The surface this nanobody covers belongs to a winged helix-turn-helix transcriptional regulator from Elizabethkingia. It spans helices and neighboring strands, mixing exposed aromatic rings with long, positively charged side chains.

Target sequence: MRTTSIIANKAINKESIYDRIIKGLTKIKKGSFRDIAEASGLSEQQVWKRLSELERMGMIEYTDEIRICKISGRSVGVWRLL

Starting nanobody: QVQLVESGGGLVQSGDSLRLSCTASGRVDDDYVLGWYRQAPGKRRELVADIFGETYTDYADSVKGRFTISRDNTKDTVYLQMNSLKPEDTAVYYCNAEDADTRPEYWGKGTQVTVSS

Residues are numbered sequentially along each chain, not by an antibody scheme. All structures and binding outcomes here are computed, and none is measured. Each mutant is built on the best design so far, called the parent sequence, and replacements are always in the binder.

We begin with Asp31Gly+Arg103Asp. In CDR1, Asp31 forms salt bridges with the target's Arg34 and Arg74; in CDR3, Arg103 pairs with the target's Glu55 and rests against its Tyr62 and Trp79. Following these replacements, the target is predicted to be bound far worse than by the parent sequence. No reliable pose emerges. Glycine gives up its predecessor's ion pairs, and an aspartate near Glu55 probably turns attraction into repulsion.

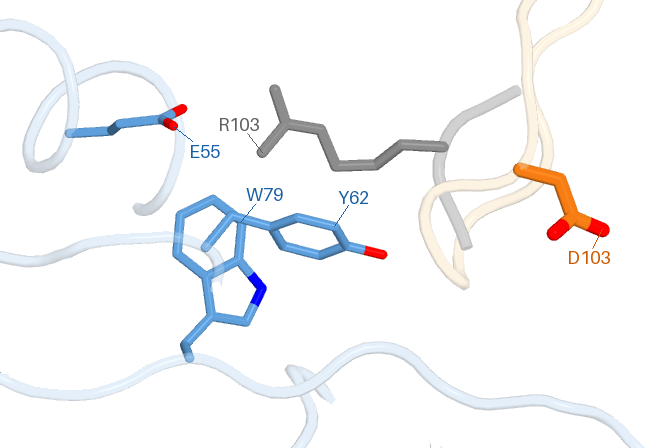
Arg103Asp overlaid on the parent pose near target Glu55, Tyr62 and Trp79, with the old side chain gray, the new one orange and target residues blue. In every panel, a dashed line is a polar contact in that particular model; the discussion ignores those that don't recur across predictions.

Asp31Asn+Asp58Glu revisits the aspartate facing the target's arginines and lengthens CDR2's Asp58, which pairs with the target's Lys49. The predicted effect is stronger binding, and this becomes the parent sequence. Asn31 hydrogen-bonds to Arg34 and still lies against Arg74. Glu58 packs along Lys49 and forms salt bridges with both it and the target's Arg50. That extra reach is a plausible explanation, though either replacement could contribute.

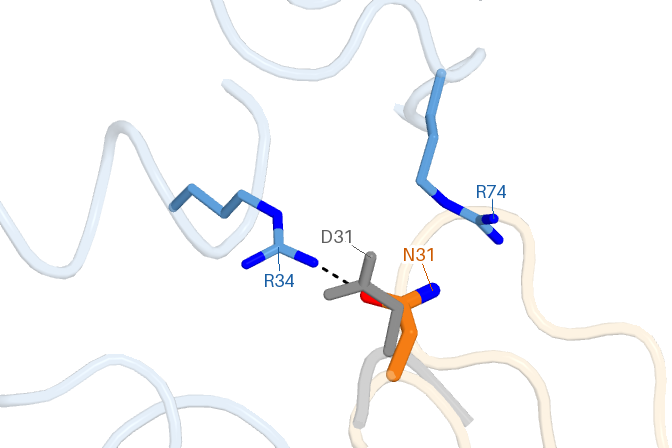
Asp31Asn beside target Arg34 and Arg74.

Next is Phe52His+Glu98Leu. Phe52, in CDR2, nestles against the target's Phe33, Gln45 and Trp48, and CDR3's Glu98 also touches Trp48. Computationally, this mutant binds less well than the parent sequence. Leu98 keeps its contact, but His52 loses Phe33, suggesting that a smaller, more polar ring fits this aromatic patch poorly.

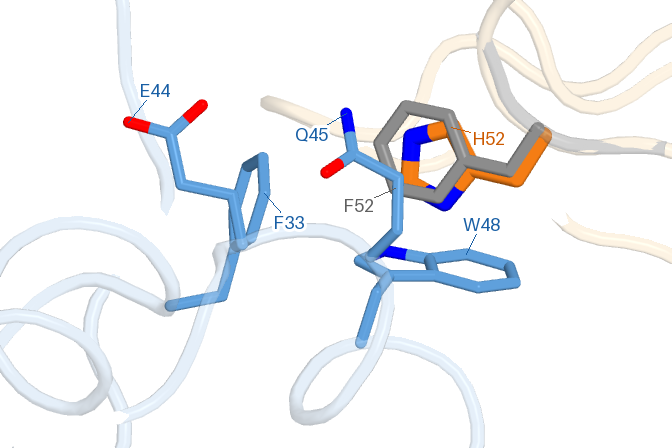
Phe52His with target Phe33, Glu44, Gln45 and Trp48.

Tyr56Ser+Thr102Val changes a CDR2 ring lying across the target's Gln45 and Gln46, and a CDR3 threonine that touches the target's Ser75 and hydrogen-bonds through its backbone to Tyr62. The pair leaves the nanobody a weaker binder in the prediction. Val102 preserves those contacts and adds the target's Val76, while Ser56 no longer reaches Gln46. Losing the broad ring may outweigh the gain.

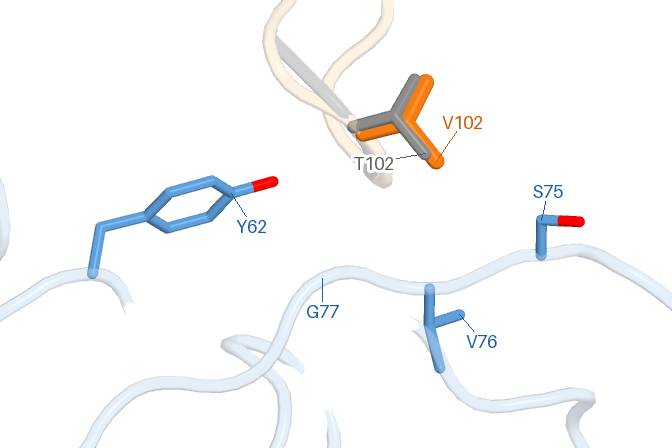
Thr102Val with target Tyr62, Ser75, Val76 and Gly77.

Asp101Leu+Arg103Pro alters Arg103 along with Asp101, which pairs with the target's Arg34 and Arg74, touches its Val76 and makes a backbone-to-backbone hydrogen bond with its Gly77. The computed verdict is strongly destabilizing for binding, with no dependable placement. Neither new residue can form a salt bridge, and proline may also distort the loop.

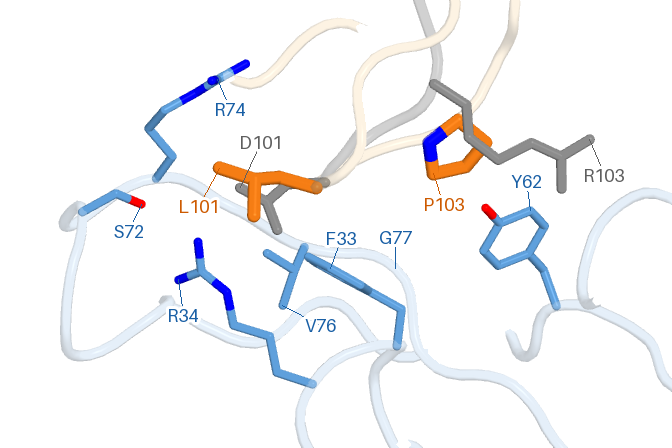
Asp101Leu+Arg103Pro near target Arg34, Tyr62, Arg74, Val76 and Gly77.

Phe52Tyr+Tyr56Leu adds a hydroxyl to the ring beside the target's Phe33 and Trp48, and swaps the ring over its glutamines for a branched chain. With these replacements, predicted binding falls far below that of the parent sequence. The pose is uncertain. The hydroxyl may be hard to accommodate, or leucine may cover the glutamines poorly.

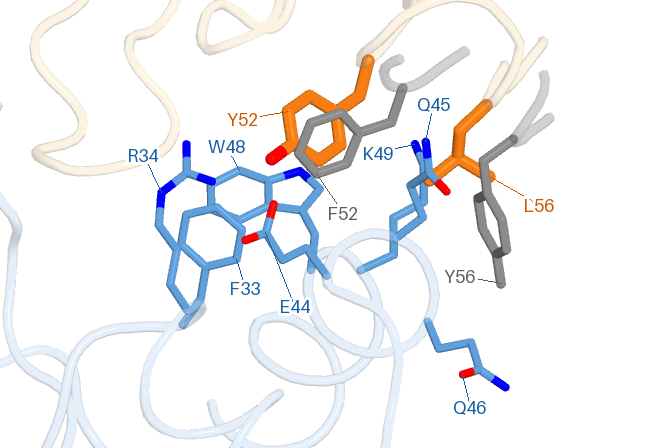
Phe52Tyr+Tyr56Leu near target Phe33, Gln45, Gln46 and Trp48.

Ala100Met+Arg103Ile pairs another change at Arg103 with one at CDR3's Ala100, which sits against the target's Phe33 and Trp48 and hydrogen-bonds to the latter through its backbone. The expected effect is much weaker binding, and the complex cannot be placed with confidence. Methionine may crowd the alanine's niche, while isoleucine lacks arginine's reach and charge.

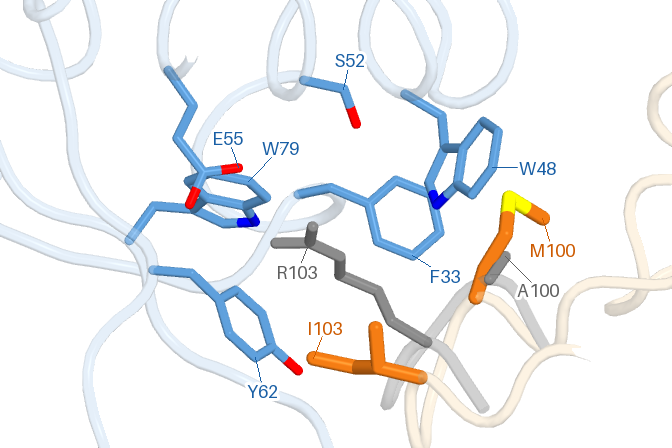
Ala100Met+Arg103Ile overlaid on the parent pose near target Phe33, Trp48, Glu55, Tyr62 and Trp79.

In Asp99Pro+Asp101Tyr, both original CDR3 aspartates pair with the target's Arg74, and Asp101 with Arg34 too. In the computation, this mutant compares very unfavorably with the parent sequence and finds no convincing pose. Possible causes include a stiffened backbone, a bulky ring and the loss of negative charge facing those arginines.

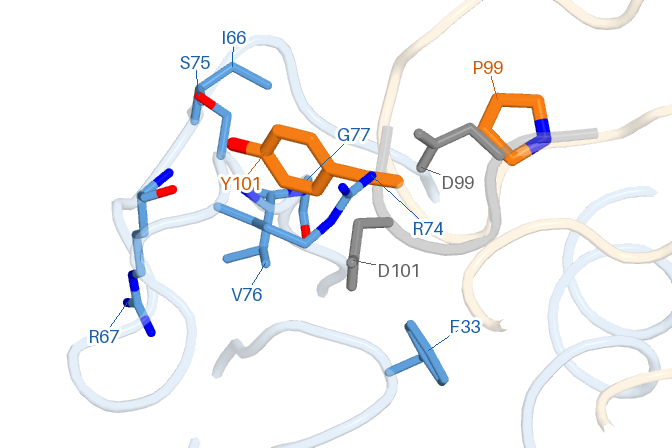
Asp99Pro+Asp101Tyr overlaid on the parent pose near target Arg74, Ser75, Val76 and Gly77.

Val33Ala+Ala100Met shrinks CDR1's Val33 and enlarges Ala100, both of which touch the target's Trp48. This makes for a weaker predicted binder. Ala33 only grazes the tryptophan, and Met100 keeps the packing but loses the backbone hydrogen bond. The binder's Phe52 trades the target's Phe33 for Lys49, and Glu58 lets go of that lysine. Redistributing bulk around Trp48 seems to disturb CDR2 as well.

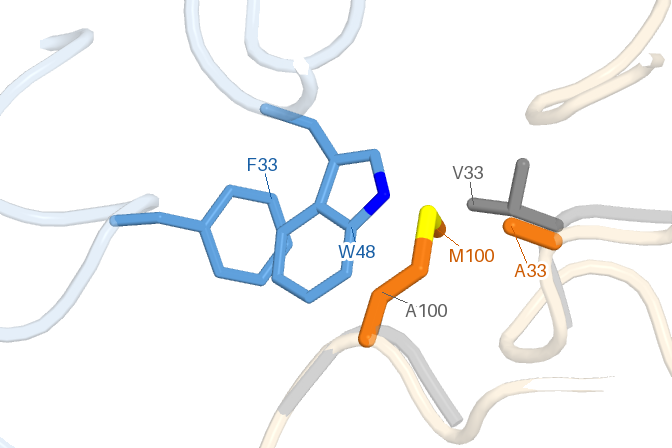
Val33Ala+Ala100Met with target Phe33 and Trp48.

Asn31Leu+Tyr56Leu replaces the amide that hydrogen-bonds to the target's Arg34 and the ring covering its Gln45 and Gln46. The prediction judges this highly destabilizing for binding and yields no trustworthy pose. Leucine offers these polar partners no hydrogen bonds. Leu56 has now appeared twice in much poorer mutants, which is suggestive but does not isolate it.

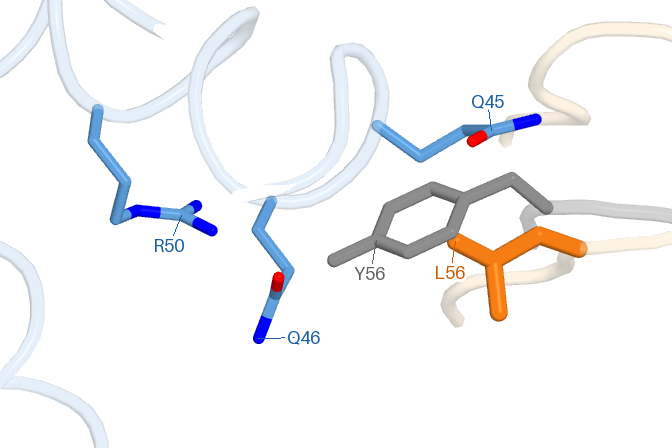
Tyr56Leu near target Gln45, Gln46 and Arg50.

Phe52Tyr+Glu98Met returns to the pair of residues touching the target's Trp48, with Phe52 also meeting Phe33 and Gln45. After these replacements, the target is expected to be bound less well than by the parent sequence. Tyr52 and Met98 keep the same partners, so the contacts do not explain the decline. They do show that Tyr52 can occupy the site when Tyr56 is present.

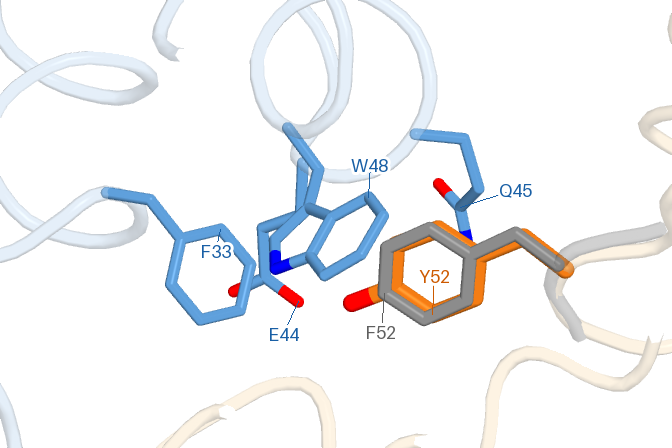
Phe52Tyr with target Phe33, Glu44, Gln45 and Trp48.

Asp50Gln+Phe52Leu neutralizes CDR2's Asp50, a salt-bridge partner of the target's Lys49, and removes the ring beside its Phe33 and Trp48. The modelled result is far weaker binding, with the pose left unresolved. Giving up an ion pair and a flat packing surface together may deprive CDR2 of its footing.

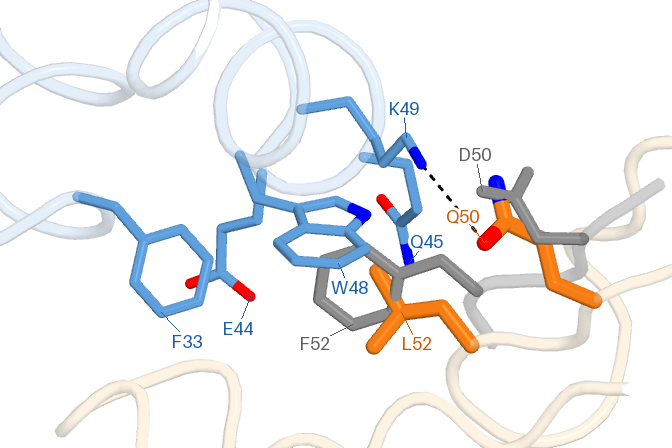
Asp50Gln+Phe52Leu near target Phe33, Gln45, Trp48 and Lys49.

Glu98Ile+Asp99Leu makes adjacent CDR3 acids hydrophobic: Glu98 rests on the target's Trp48, and Asp99 pairs with its Arg74. Computationally, the mutant binds better than the parent sequence and takes its place. Ile98 stays on Trp48, while Leu99 hardly meets Arg74. The binder's Arg103 also shifts, leaving the target's Glu55 to pack against Trp48 and hydrogen-bond to that residue's backbone and to the target's Ser52. The benefit may come from the loop settling differently, since leucine or methionine at 98, with other partner replacements, brought no gain.

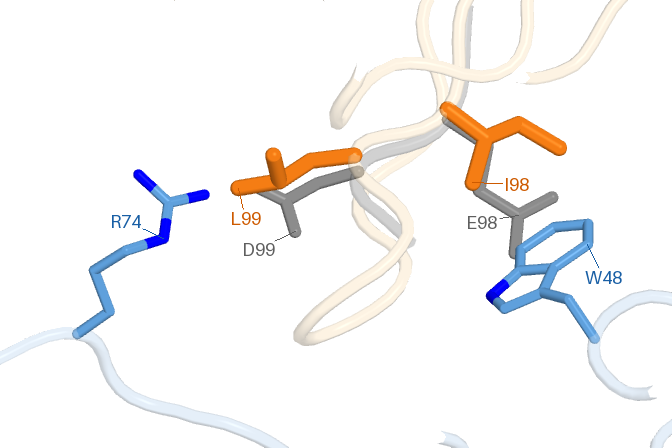
Glu98Ile+Asp99Leu with target Trp48 and Arg74.

Ala100Val+Arg103Val changes the alanine against the target's Phe33 and Trp48, and the arginine now touching its Trp48, Ser52, Tyr62 and Trp79. It leaves the nanobody a much weaker binder by prediction, lacking a credible pose. Valine is probably too short to stand in for arginine, and may be too wide for the alanine's spot.

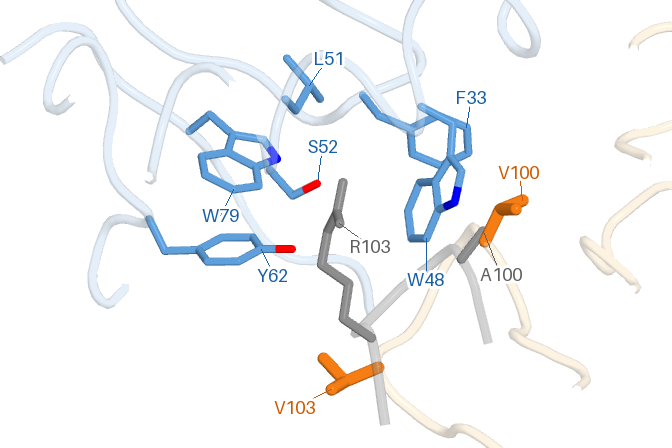
Ala100Val+Arg103Val near target Phe33, Trp48, Ser52, Tyr62 and Trp79.

Thr102Phe+Arg103Ile alters that same arginine and its neighbor, which now touches the target's Ser75 and Val76 while keeping its backbone bond to Tyr62. The modelled verdict is severely destabilizing for binding, and no pose is well supported. Phenylalanine may crowd the strand, and isoleucine cannot reproduce arginine's side-chain hydrogen bonds.

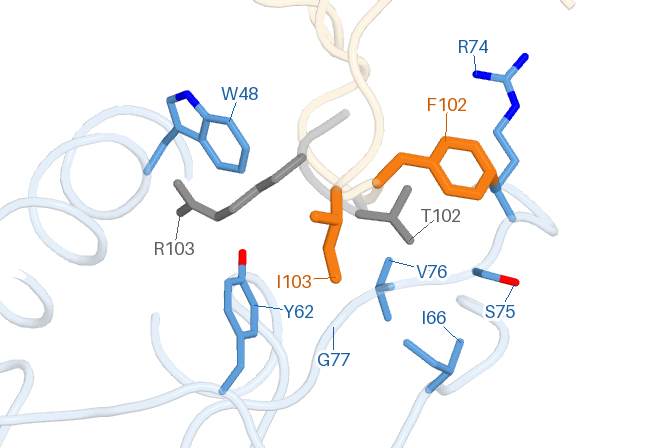
Thr102Phe+Arg103Ile near target Trp48, Tyr62, Ser75 and Val76.

Glu58Asp+Ile98Glu restores starting residues where Glu58 bridges the target's Lys49 and Arg50 and Ile98 touches its Trp48. Following these reversions, the target is predicted to be bound far worse than by the parent sequence, in no definite pose. Aspartate presumably falls short of Arg50. Both residues were accommodated in the starting design, so their effect seems to depend on the surrounding sequence.

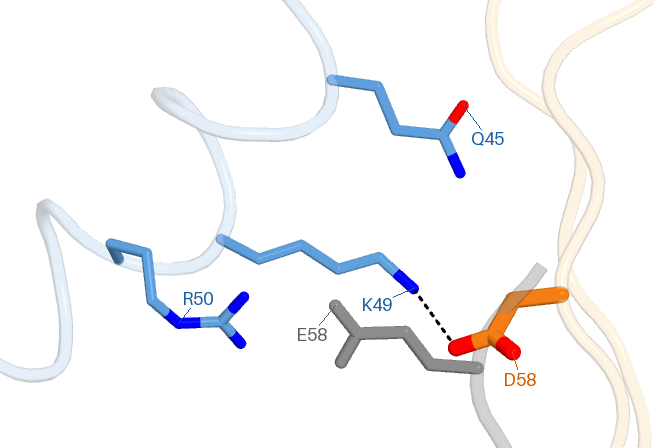
Glu58Asp near target Gln45, Lys49 and Arg50.

Asn31Asp+Asp50Gly puts charge back where Asn31 meets the target's Arg34 and Arg74, and strips away the side chain of Asp50, which pairs with its Lys49. Binding is expected to get much weaker, and the placement is unreliable. Because Asp31 made salt bridges in the starting design, losing Asp50 is the more natural suspect, though it is not tested alone.

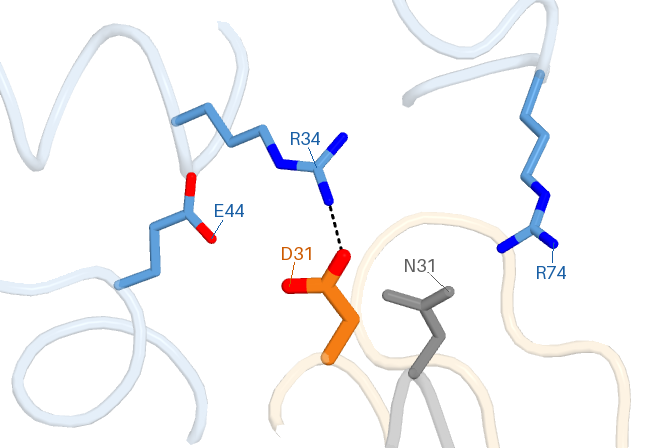
Asn31Asp near target Arg34, Glu44 and Arg74.

Glu58Ile+Ile98Val removes the acid between the target's Lys49 and Arg50 and trims the side chain on its Trp48. As computed, this mutant binds far less favorably than the parent sequence, with no secure pose. Isoleucine cannot pair with either positive charge, and valine may cover less of the tryptophan.

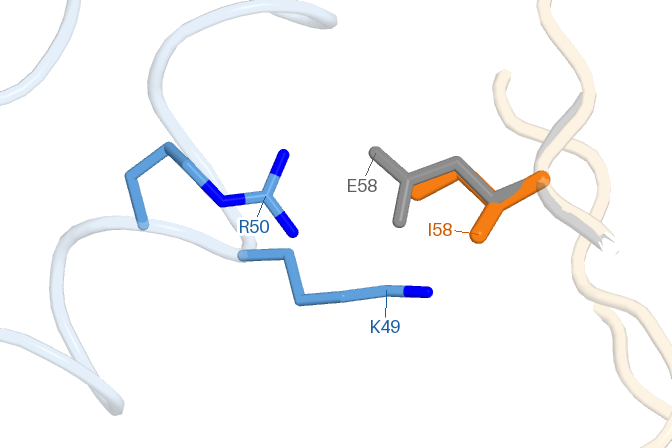
Glu58Ile overlaid on the parent pose near target Lys49 and Arg50.

Phe52Leu+Tyr56Arg replaces the CDR2 rings that together cover the target's Phe33, Gln45, Gln46 and Trp48. The outcome is a far weaker predicted binder whose position remains uncertain. Flat packing surfaces are lost, and the new arginine may be repelled by the target's nearby Lys49 and Arg50.

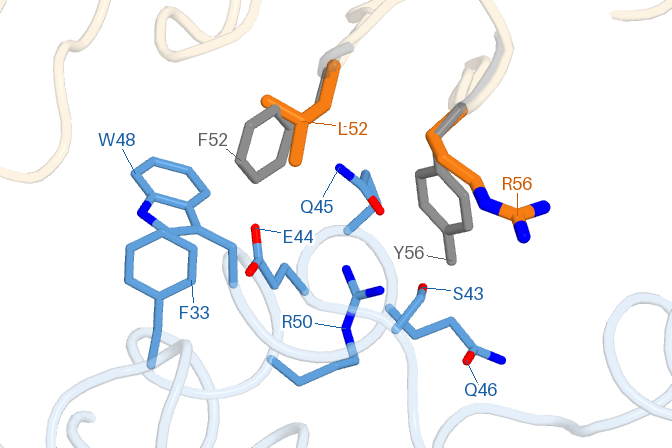
Phe52Leu+Tyr56Arg overlaid on the parent pose near target Phe33, Gln45, Gln46, Trp48 and Arg50.

The best design overall carries Asp31Asn+Asp58Glu+Glu98Ile+Asp99Leu. It is predicted to bind far better than the starting nanobody, with a confidently modelled interface.

Final nanobody: QVQLVESGGGLVQSGDSLRLSCTASGRVDDNYVLGWYRQAPGKRRELVADIFGETYTEYADSVKGRFTISRDNTKDTVYLQMNSLKPEDTAVYYCNAILADTRPEYWGKGTQVTVSS

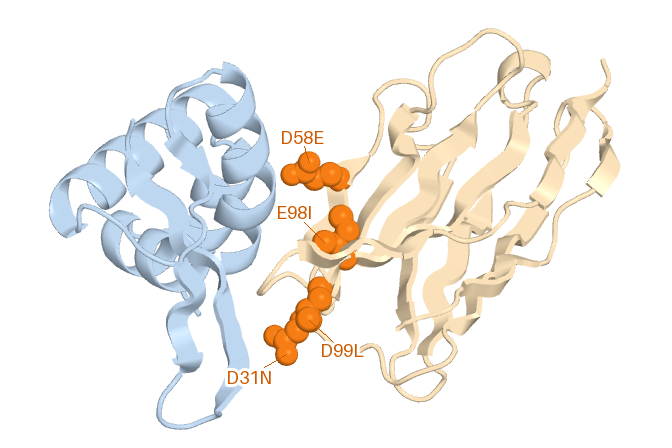
The final complex, with the target pale blue, the binder pale orange and side chains that differ from the start shown as orange spheres.

So what does this target want? Replacements came in pairs, so individual preferences remain inferences, but the predictions favor close packing around the target's Trp48 and Phe33. The binder supplies it with Val33, aromatic Phe52, hydrophobic Ile98 and small Ala100, while Tyr56 spreads over the target's glutamines.

Around that core, the predictions favor well-placed acids: binder Asp50 for the target's Lys49, the longer Glu58 for its Lys49 and Arg50, and Asp101 for its Arg34 and Arg74. Not every salt bridge seems necessary, since the best design has neutral Asn31 and Leu99. Binder Thr102 lies along the target's strands, and Arg103 combines aromatic packing with hydrogen bonding in a way that appears to need a long, polar side chain.

The changes to avoid, according to the predictions, are replacing the rings at binder positions 52 and 56, adding bulk at 100, removing the acids at 50, 58 and 101, and above all giving up Arg103, whose every replacement came with a large predicted loss of binding.